The target is a DUF1566 domain-containing protein from an uncultured Thiodictyon species.

Target sequence: MPIKSRKLQLDNVTGLIWEVKTADGGLRDQNNTYSWYNPDPATNGGSAGFLNFGVCTGGISCDTDGYVQAVNAQGLCGAADWRMPDPRELLSIVSNDRVSTIDLVYFPNSPAGSFVWSSSPYAGYSNAAWAVNFYDGSVNGYGKGGGVSVRLVRGGQ

Starting minibinder: QEERDRLKEIAYEMQDFLFVIKDNPEFDKYFNKFSKAINSGDYDTAEEIAERFSPIFEKLRKR

In silico complex, binder last:
Amino acid sequence: MPIKSRKLQLDNVTGLIWEVKTADGGLRDQNNTYSWYNPDPATNGGSAGFLNFGVCTGGISCDTDGYVQAVNAQGLCGAADWRMPDPRELLSIVSNDRVSTIDLVYFPNSPAGSFVWSSSPYAGYSNAAWAVNFYDGSVNGYGKGGGVSVRLVRGGQ
Amino acid sequence: QEERDRLKEIAYEMQDFLFVIKDNPEFDKYFNKFSKAINSGDYDTAEEIAERFSPIFEKLRKR
């Protein structure tokens, strides 16, 4: 049985701990969007992306780097090692036994039409990154300046 | 602020063509320079780059 709270979800099969989004208009609200930004040239695939092109709350830079920093600074569930998931980690929470591809019992506050950013830059085009579409389970490249949802993860490293 | 918001709209338009432009191999290179300029607040450079590619994007939209 996965361990669940309003703030996190443990996956006992993978050992990953997932962020649970909110619906409260706060920092982690389900409707917040973020551009893809990673200033580390060793992992960004050749382009850092776009600072603060998303639309979000919490007074932060509305990009993936800003969100990771803000969640860790807040100390969600007493932890400061939250990170962006890779595409395989995101696919591991795709449900094959439901009408939608995400299990809303374990991941409430997952809005319709949700694409979720991965940590992985897109091969061949440095200004794109991979995202997962949670309505059909597909993995797609999107421009780094686009506003997309984020769900953070811990563990598995 | 207004300059950044306008350049943001231009960036969204350029992204529409990221996966369509196979016969312009320089597009990714210049888009990377565009994002760097915006991120550093060098909006004059970002605008010059956007203007360089504006006619190309208009031609591609008609296809």

None of these binders has been made or tested, so every structure and binding effect is a prediction.

## Step 1: K22M

With K22M, the binder is predicted to hold the target less firmly. In the starting design, our first reference, K22 sits in the loop after helix 1 and only grazes the target's Y125. Methionine keeps a long side chain but removes the charge. The variant cannot be placed reliably on the target, so its contacts offer no explanation.

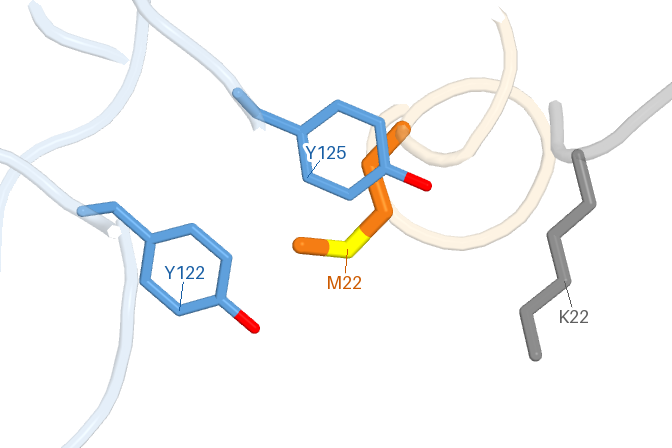
K22M laid onto the reference pose near Y122 and Y125, with the old side chain gray, the new one orange and target residues blue. Here and below, any dashes link polar atoms that lie close in one sampled model; the text goes by what most predictions agree on, which may be fewer bonds.

## Step 2: S35E

The predicted verdict on S35E is reduced binding. S35, in the binder's helix 2, rests against F50 in a target loop. Glutamate is longer and charged, and may be hard to accommodate so close to that ring, although the variant's binding position is too uncertain to tell.

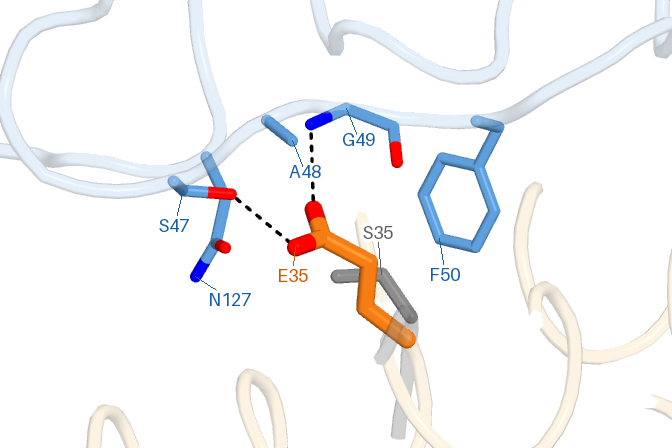
S35E with target residues S47, A48, G49, F50 and N127.

## Step 3: F31I

Set against the reference, the F31I variant is expected to bind more weakly. F31, in helix 2, touches both F50 and N127 of the target, linking separate loops. The shorter, branched isoleucine plausibly cannot span that gap, but again no dependable model of the complex emerges.

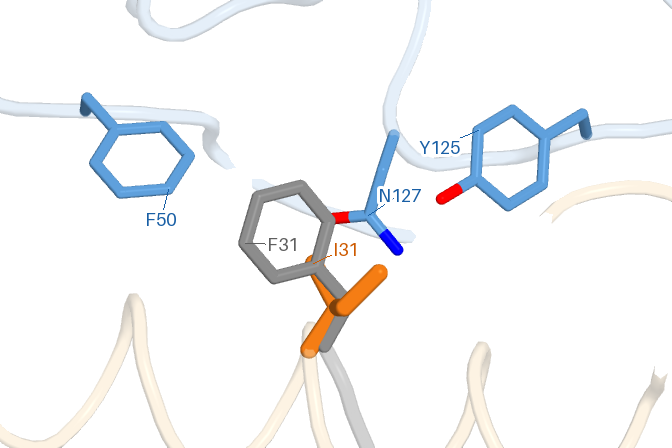
F31I with target residues F50, Y125 and N127.

## Step 4: R4F

R4F moves predicted binding upward. Near the start of helix 1, R4 lies against the target's F53 and hydrogen bonds to the backbone of target L51. Phenylalanine keeps only the F53 contact, and the binder's N32 also loses its bond to the backbone of target G46.

Why might giving up hydrogen bonds pay? Exposed polar groups can bond to water instead, whereas covering one aromatic ring with another shields nonpolar surface. R4F is carried forward into the new reference.

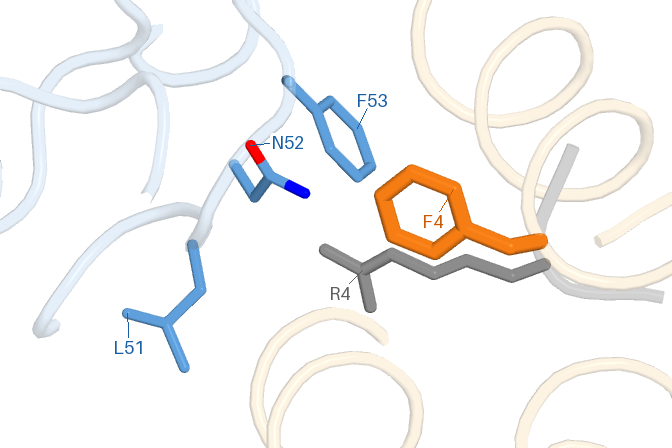
R4F with target residues L51, N52 and F53.

## Step 5: K22M and S35E

With K22M and S35E together, the binder is expected to bind less tightly. M22 leans on the target's Y125, as K22 does in this reference. E35 keeps the contact with target F50, presses against G49, and hydrogen bonds to S47 and the backbone of A48 and G49. Meanwhile the binder's N32 loses its own bond to S47.

The new bonds may not repay the cost of drawing a carboxylate out of water, though this step cannot separate the two changes.

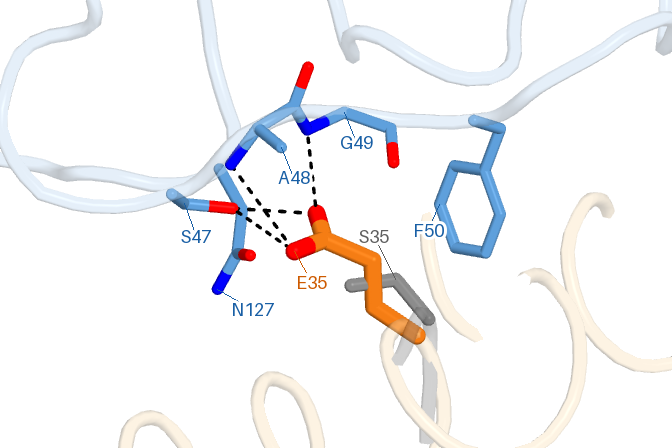
S35E with target residues S47, A48, G49, F50 and N127.

## Step 6: A11I

With A11I, the modelled binder holds the target less firmly. A11, in helix 1, nestles against the target's F50 and F53. Isoleucine touches both and reaches G145 too. Binder K8 gains a bond to the backbone of target G54, and binder Q15 meets G146, but Q15 loses its bond to the G145 backbone and binder L18 leaves A128.

The likely reading is that alanine already fills the space, and extra bulk shifts the helix.

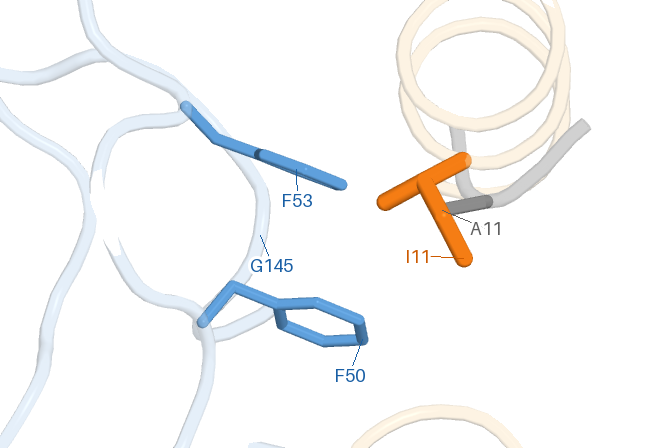
A11I with target residues F50, F53 and G145.

## Step 7: F19L and F27S

The computed verdict on F19L with F27S is reduced binding. In helix 1, F19 covers the target's Y122, A128 and G141, while leucine finds no lasting contact. In helix 2, F27 has no stable target partner, while serine hydrogen bonds to Y125. Other contacts shift as well, with binder Q15 leaving target G145 for Y142.

A broad ring probably suits the surface left open by small alanine and glycine residues, but either change could be responsible.

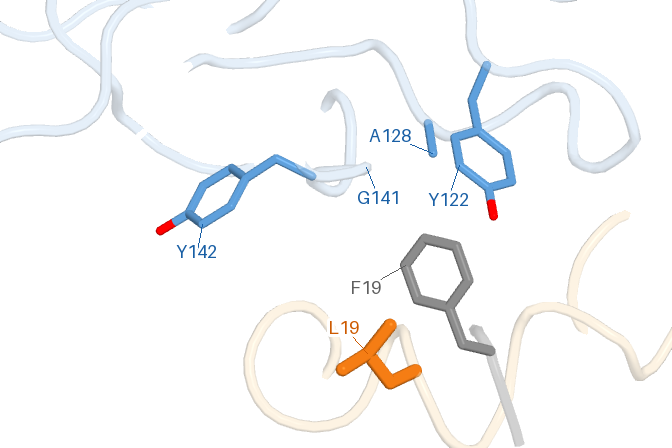
F19L with target residues Y122, A128, G141 and Y142.

## Step 8: Q15E and D28N

Against the reference, the variant with Q15E and D28N is predicted to bind more tightly. In helix 1, Q15 touches the target's G143 and G145 and hydrogen bonds to the G145 backbone. E15 stays against G143 and bonds to the backbone of both K144 and G145. A carboxylate is well suited to accepting bonds from consecutive backbone NH groups.

In helix 2, D28 bonds to the target's S126 and N127, whereas N28 rests on Y125 and bonds to it instead. Binder L18 loses touch with target A128. Neither change can be credited alone, and both enter the reference.

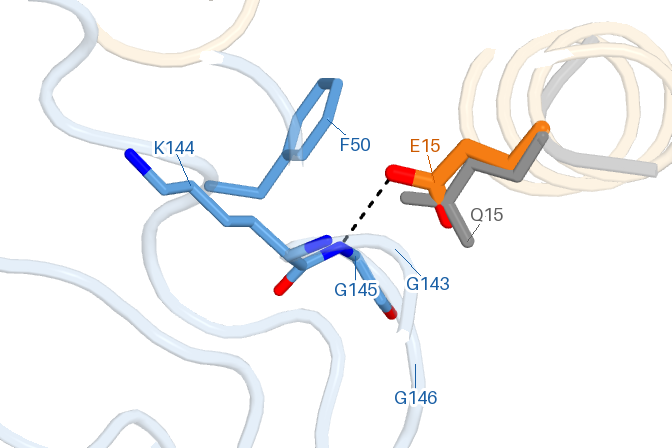
Q15E with target residues F50, G143, K144, G145 and G146.

## Step 9: S35E

For S35E on this reference, the direction of predicted binding is downward. Like serine, glutamate touches the target's F50, and it adds contact with G49 and hydrogen bonds to S47 and the G49 backbone. However, binder A11 comes away from F50, and binder L18 from target N127. The longer side chain appears to win local bonds at the expense of helix 1's fit.

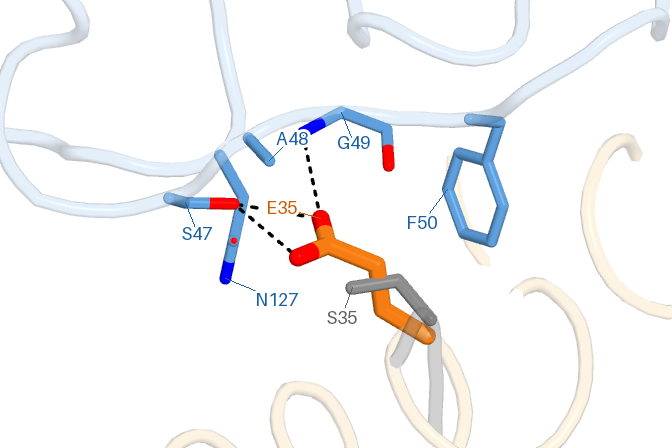
S35E with target residues S47, A48, G49, F50 and N127.

## Step 10: K22W

With K22W, the binder is expected to bind much less tightly. Lysine lies against the target's Y125, and tryptophan reaches both Y125 and Y122. Yet binder F19 loses target G141, and binder F4 loses N52. The large ring may disturb the seating of nearby F19, so an added aromatic contact need not be a net gain.

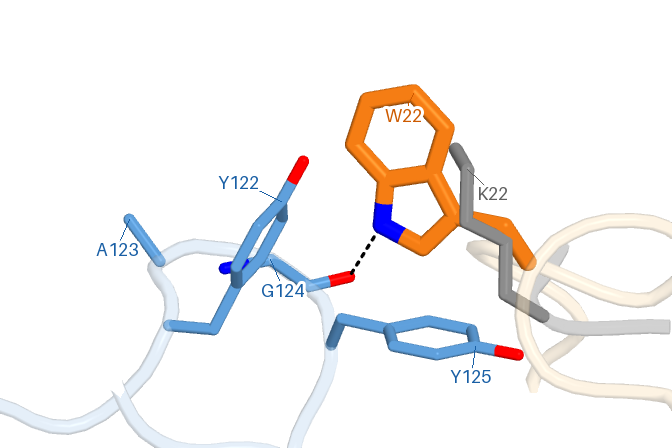
K22W with target residues Y122, A123, G124 and Y125.

## Step 11: F27L and F31I

With F27L and F31I, the binder is predicted to hold the target far less firmly. F27 only brushes the target's Y125, and leucine makes no persistent contact. I31 keeps target N127 but loses F50. Across on helix 1, E15 loses its bonds to the backbone of target K144 and G145, and L18 leaves N127.

This fits the idea that position 31 needs phenylalanine's reach, although F27L may contribute.

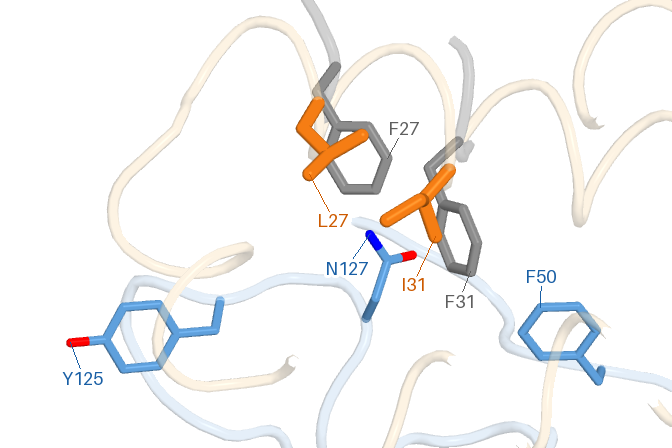
F27L and F31I with target residues F50, Y125 and N127.

## Step 12: K22R

The predicted verdict on K22R is reduced binding. Arginine retains the positive charge and the contact with the target's Y125, and adds a hydrogen bond to it. Elsewhere, binder F19 loses target Y122, binder F4 loses N52, and binder Y12 loses its bond to the F53 backbone. Charge alone, it seems, does not explain why lysine suits this position.

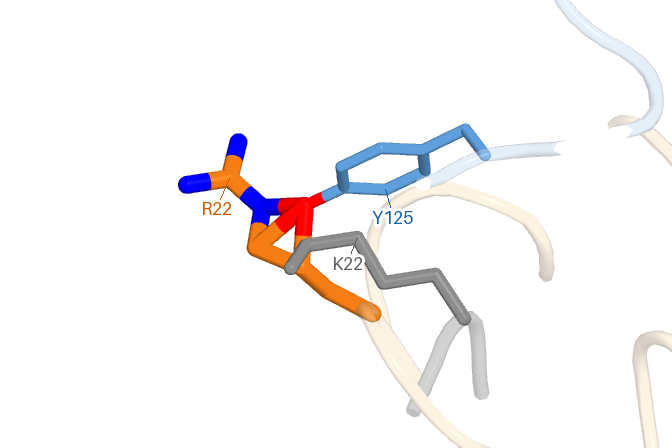
K22R with target residue Y125.

## Step 13: N28G and F31I

Compared with the reference, the variant with N28G and F31I binds far more weakly in the prediction. Glycine gives up N28's hydrogen bond to the target's Y125 and scarcely reaches that residue. I31 again keeps target N127 and loses F50. Binder E15 slips from its bonds with K144 and G145 to touch Y142, and binder L18 leaves N127.

These losses echo step 11, suggesting a role for the shared F31I, though glycine may also loosen helix 2.

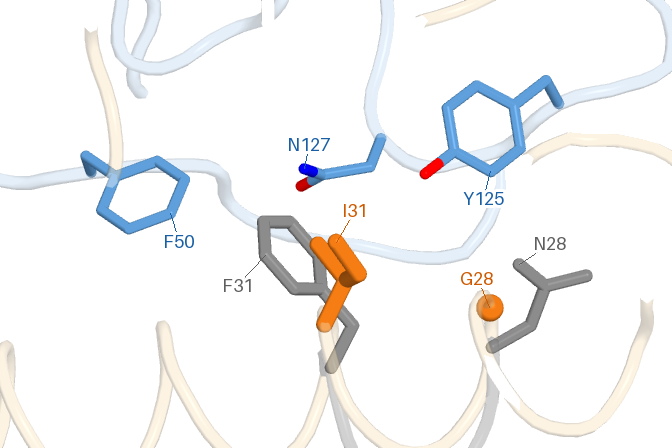
N28G and F31I with target residues F50, Y125 and N127.

## Step 14: S35W and N39I

S35W with N39I sends predicted binding sharply downward. In the reference's helix 2, S35 touches the target's F50, while N39 lies against L51 and hydrogen bonds to the backbone of G49 and L51. Isoleucine's side chain cannot make such bonds, and tryptophan is far bulkier than serine. Either could spoil the fit, but the variant has no trustworthy placement to show how.

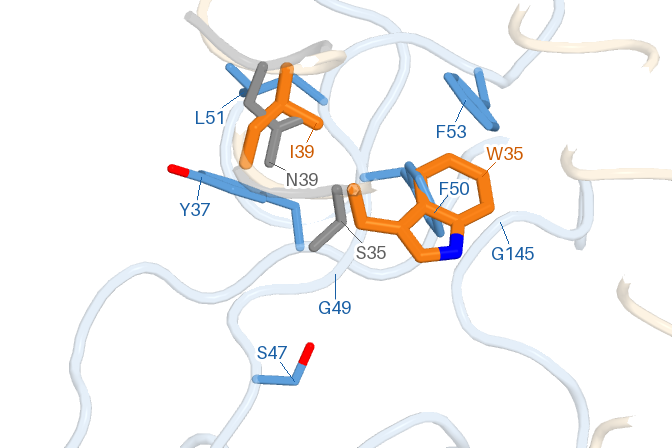
S35W and N39I laid onto the reference pose near target residues Y37, S47, G49, F50, L51, F53 and G145.

## Step 15: K22M

With K22M on the current reference, the binder is expected to bind less tightly. Methionine touches the target's Y125 just as lysine does, and the only loss is distant, between binder F4 and target N52. The contacts do little to explain this result.

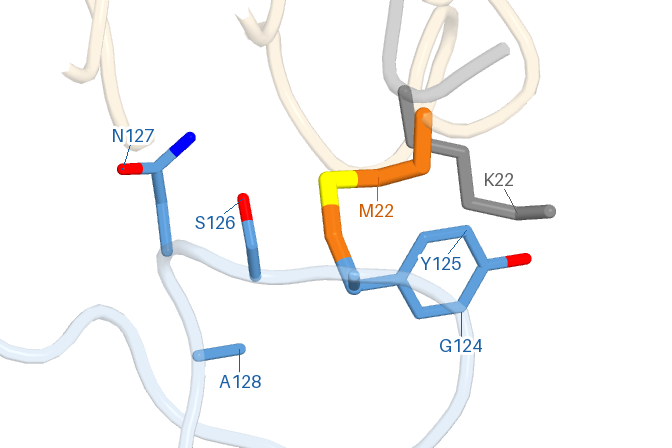
K22M with target residues G124, Y125, S126, N127 and A128.

## Step 16: K22L

With K22L, the modelled binder holds the target less firmly. Leucine also keeps the contact with target Y125, and binder F4 again loses N52. The cause is unclear, but making position 22 more hydrophobic brings no predicted benefit, even beside an aromatic ring.

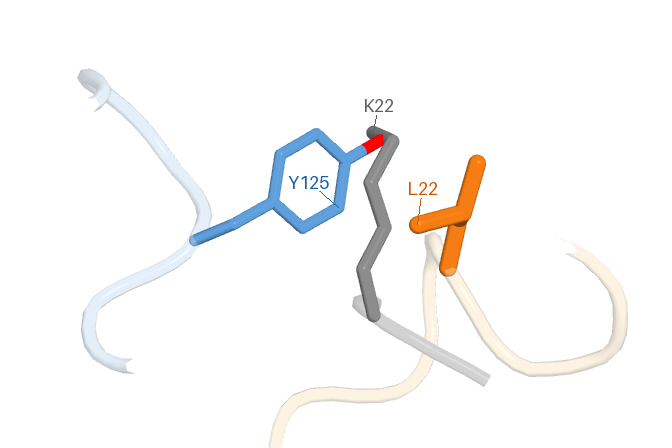
K22L with target residue Y125.

## Step 17: N32P

The computed verdict on N32P is improved binding. By now N32, in helix 2, only skims the target's G46, S47, S126 and N127. Proline settles against S47. Binder Y12 gains contact with target F53, L18 with A128, and F34 with F50, while F4 loses N52.

Proline usually disrupts helices, but here its rigid ring may shape helix 2 so that both helices sit closer to the target. N32P joins the reference.

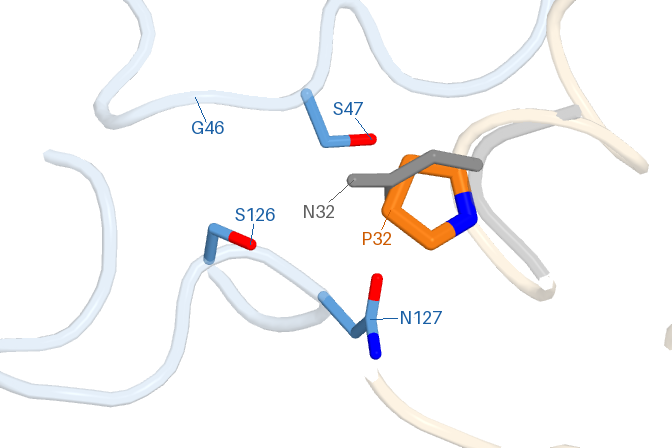
N32P with target residues G46, S47, S126 and N127.

## Step 18: S35E

Against this new reference, the S35E variant is predicted to bind far more weakly. Serine now hydrogen bonds to the backbone of target G49 as well as touching F50. Glutamate keeps both interactions, presses on G49, and adds bonds to S47 and the A48 backbone. But binder A11 loses target F50, Y12 loses its side-chain packing with F53, and L18 loses its backbone bond to Y125.

As in step 9, a larger residue here seems to push helix 1 out of place.

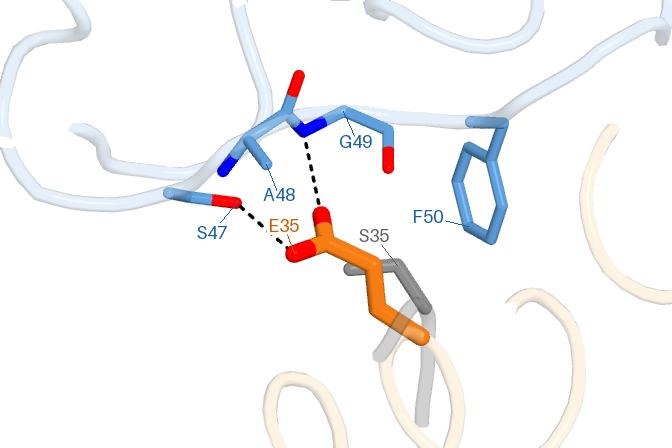
S35E with target residues S47, A48, G49 and F50.

## Step 19: F4E and N28I

For F4E with N28I, the direction of predicted binding is steeply downward. F4 rests on the target's F53, while N28 now makes only glancing contact with Y125 and N127. Glutamate puts a charge in place of an aromatic partner, and isoleucine removes a polar group. Losing the ring is a plausible cause, but the changes come together and the modelled complex is too uncertain to assign blame.

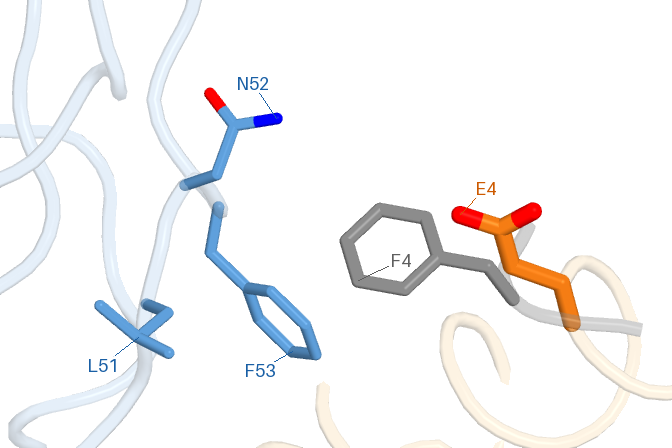
F4E with target residues L51, N52 and F53.

## What the target wants

The best design is the one from step 17, carrying R4F, Q15E, D28N and N32P. It is predicted to bind far better than the starting design, with a confidently modelled interface.

Final sequence: QEEFDRLKEIAYEMEDFLFVIKDNPEFNKYFPKFSKAINSGDYDTAEEIAERFSPIFEKLRKR

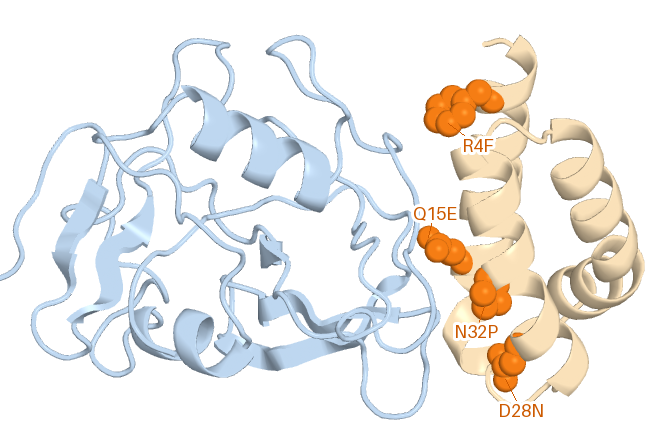
The final complex, with the target pale blue, the binder pale orange and the side chains that differ from the start shown as orange spheres.

The predictions favor covering the target's F50 and F53 with closely fitting, largely nonpolar surface. Binder F4, K8, Y12 and I38 meet F53, binder F31 and F34 meet F50, and A11 touches both. The steps support an aromatic ring at positions 4 and 31 and small side chains at 11 and 35. Around the target's Y122, Y125 and A128, the favored design keeps L18, the broad ring of F19 and lysine at 22, where every replacement fares worse.

Polar side chains appear most useful where they meet exposed target backbone: binder E15 at K144 and G145, S35 at G49, and N39 at G49 and L51. Proline is favored at 32, against target S47. The evidence for E15, F19, N28 and N39 is less direct, since each is changed only as part of a pair.

The predictions argue against enlarging positions 11 and 35, trimming F31 to isoleucine, and replacing K22 to gain contact with the target's tyrosines. Above all, they discourage adding a local hydrogen bond or contact at the cost of how the two helices sit on the target.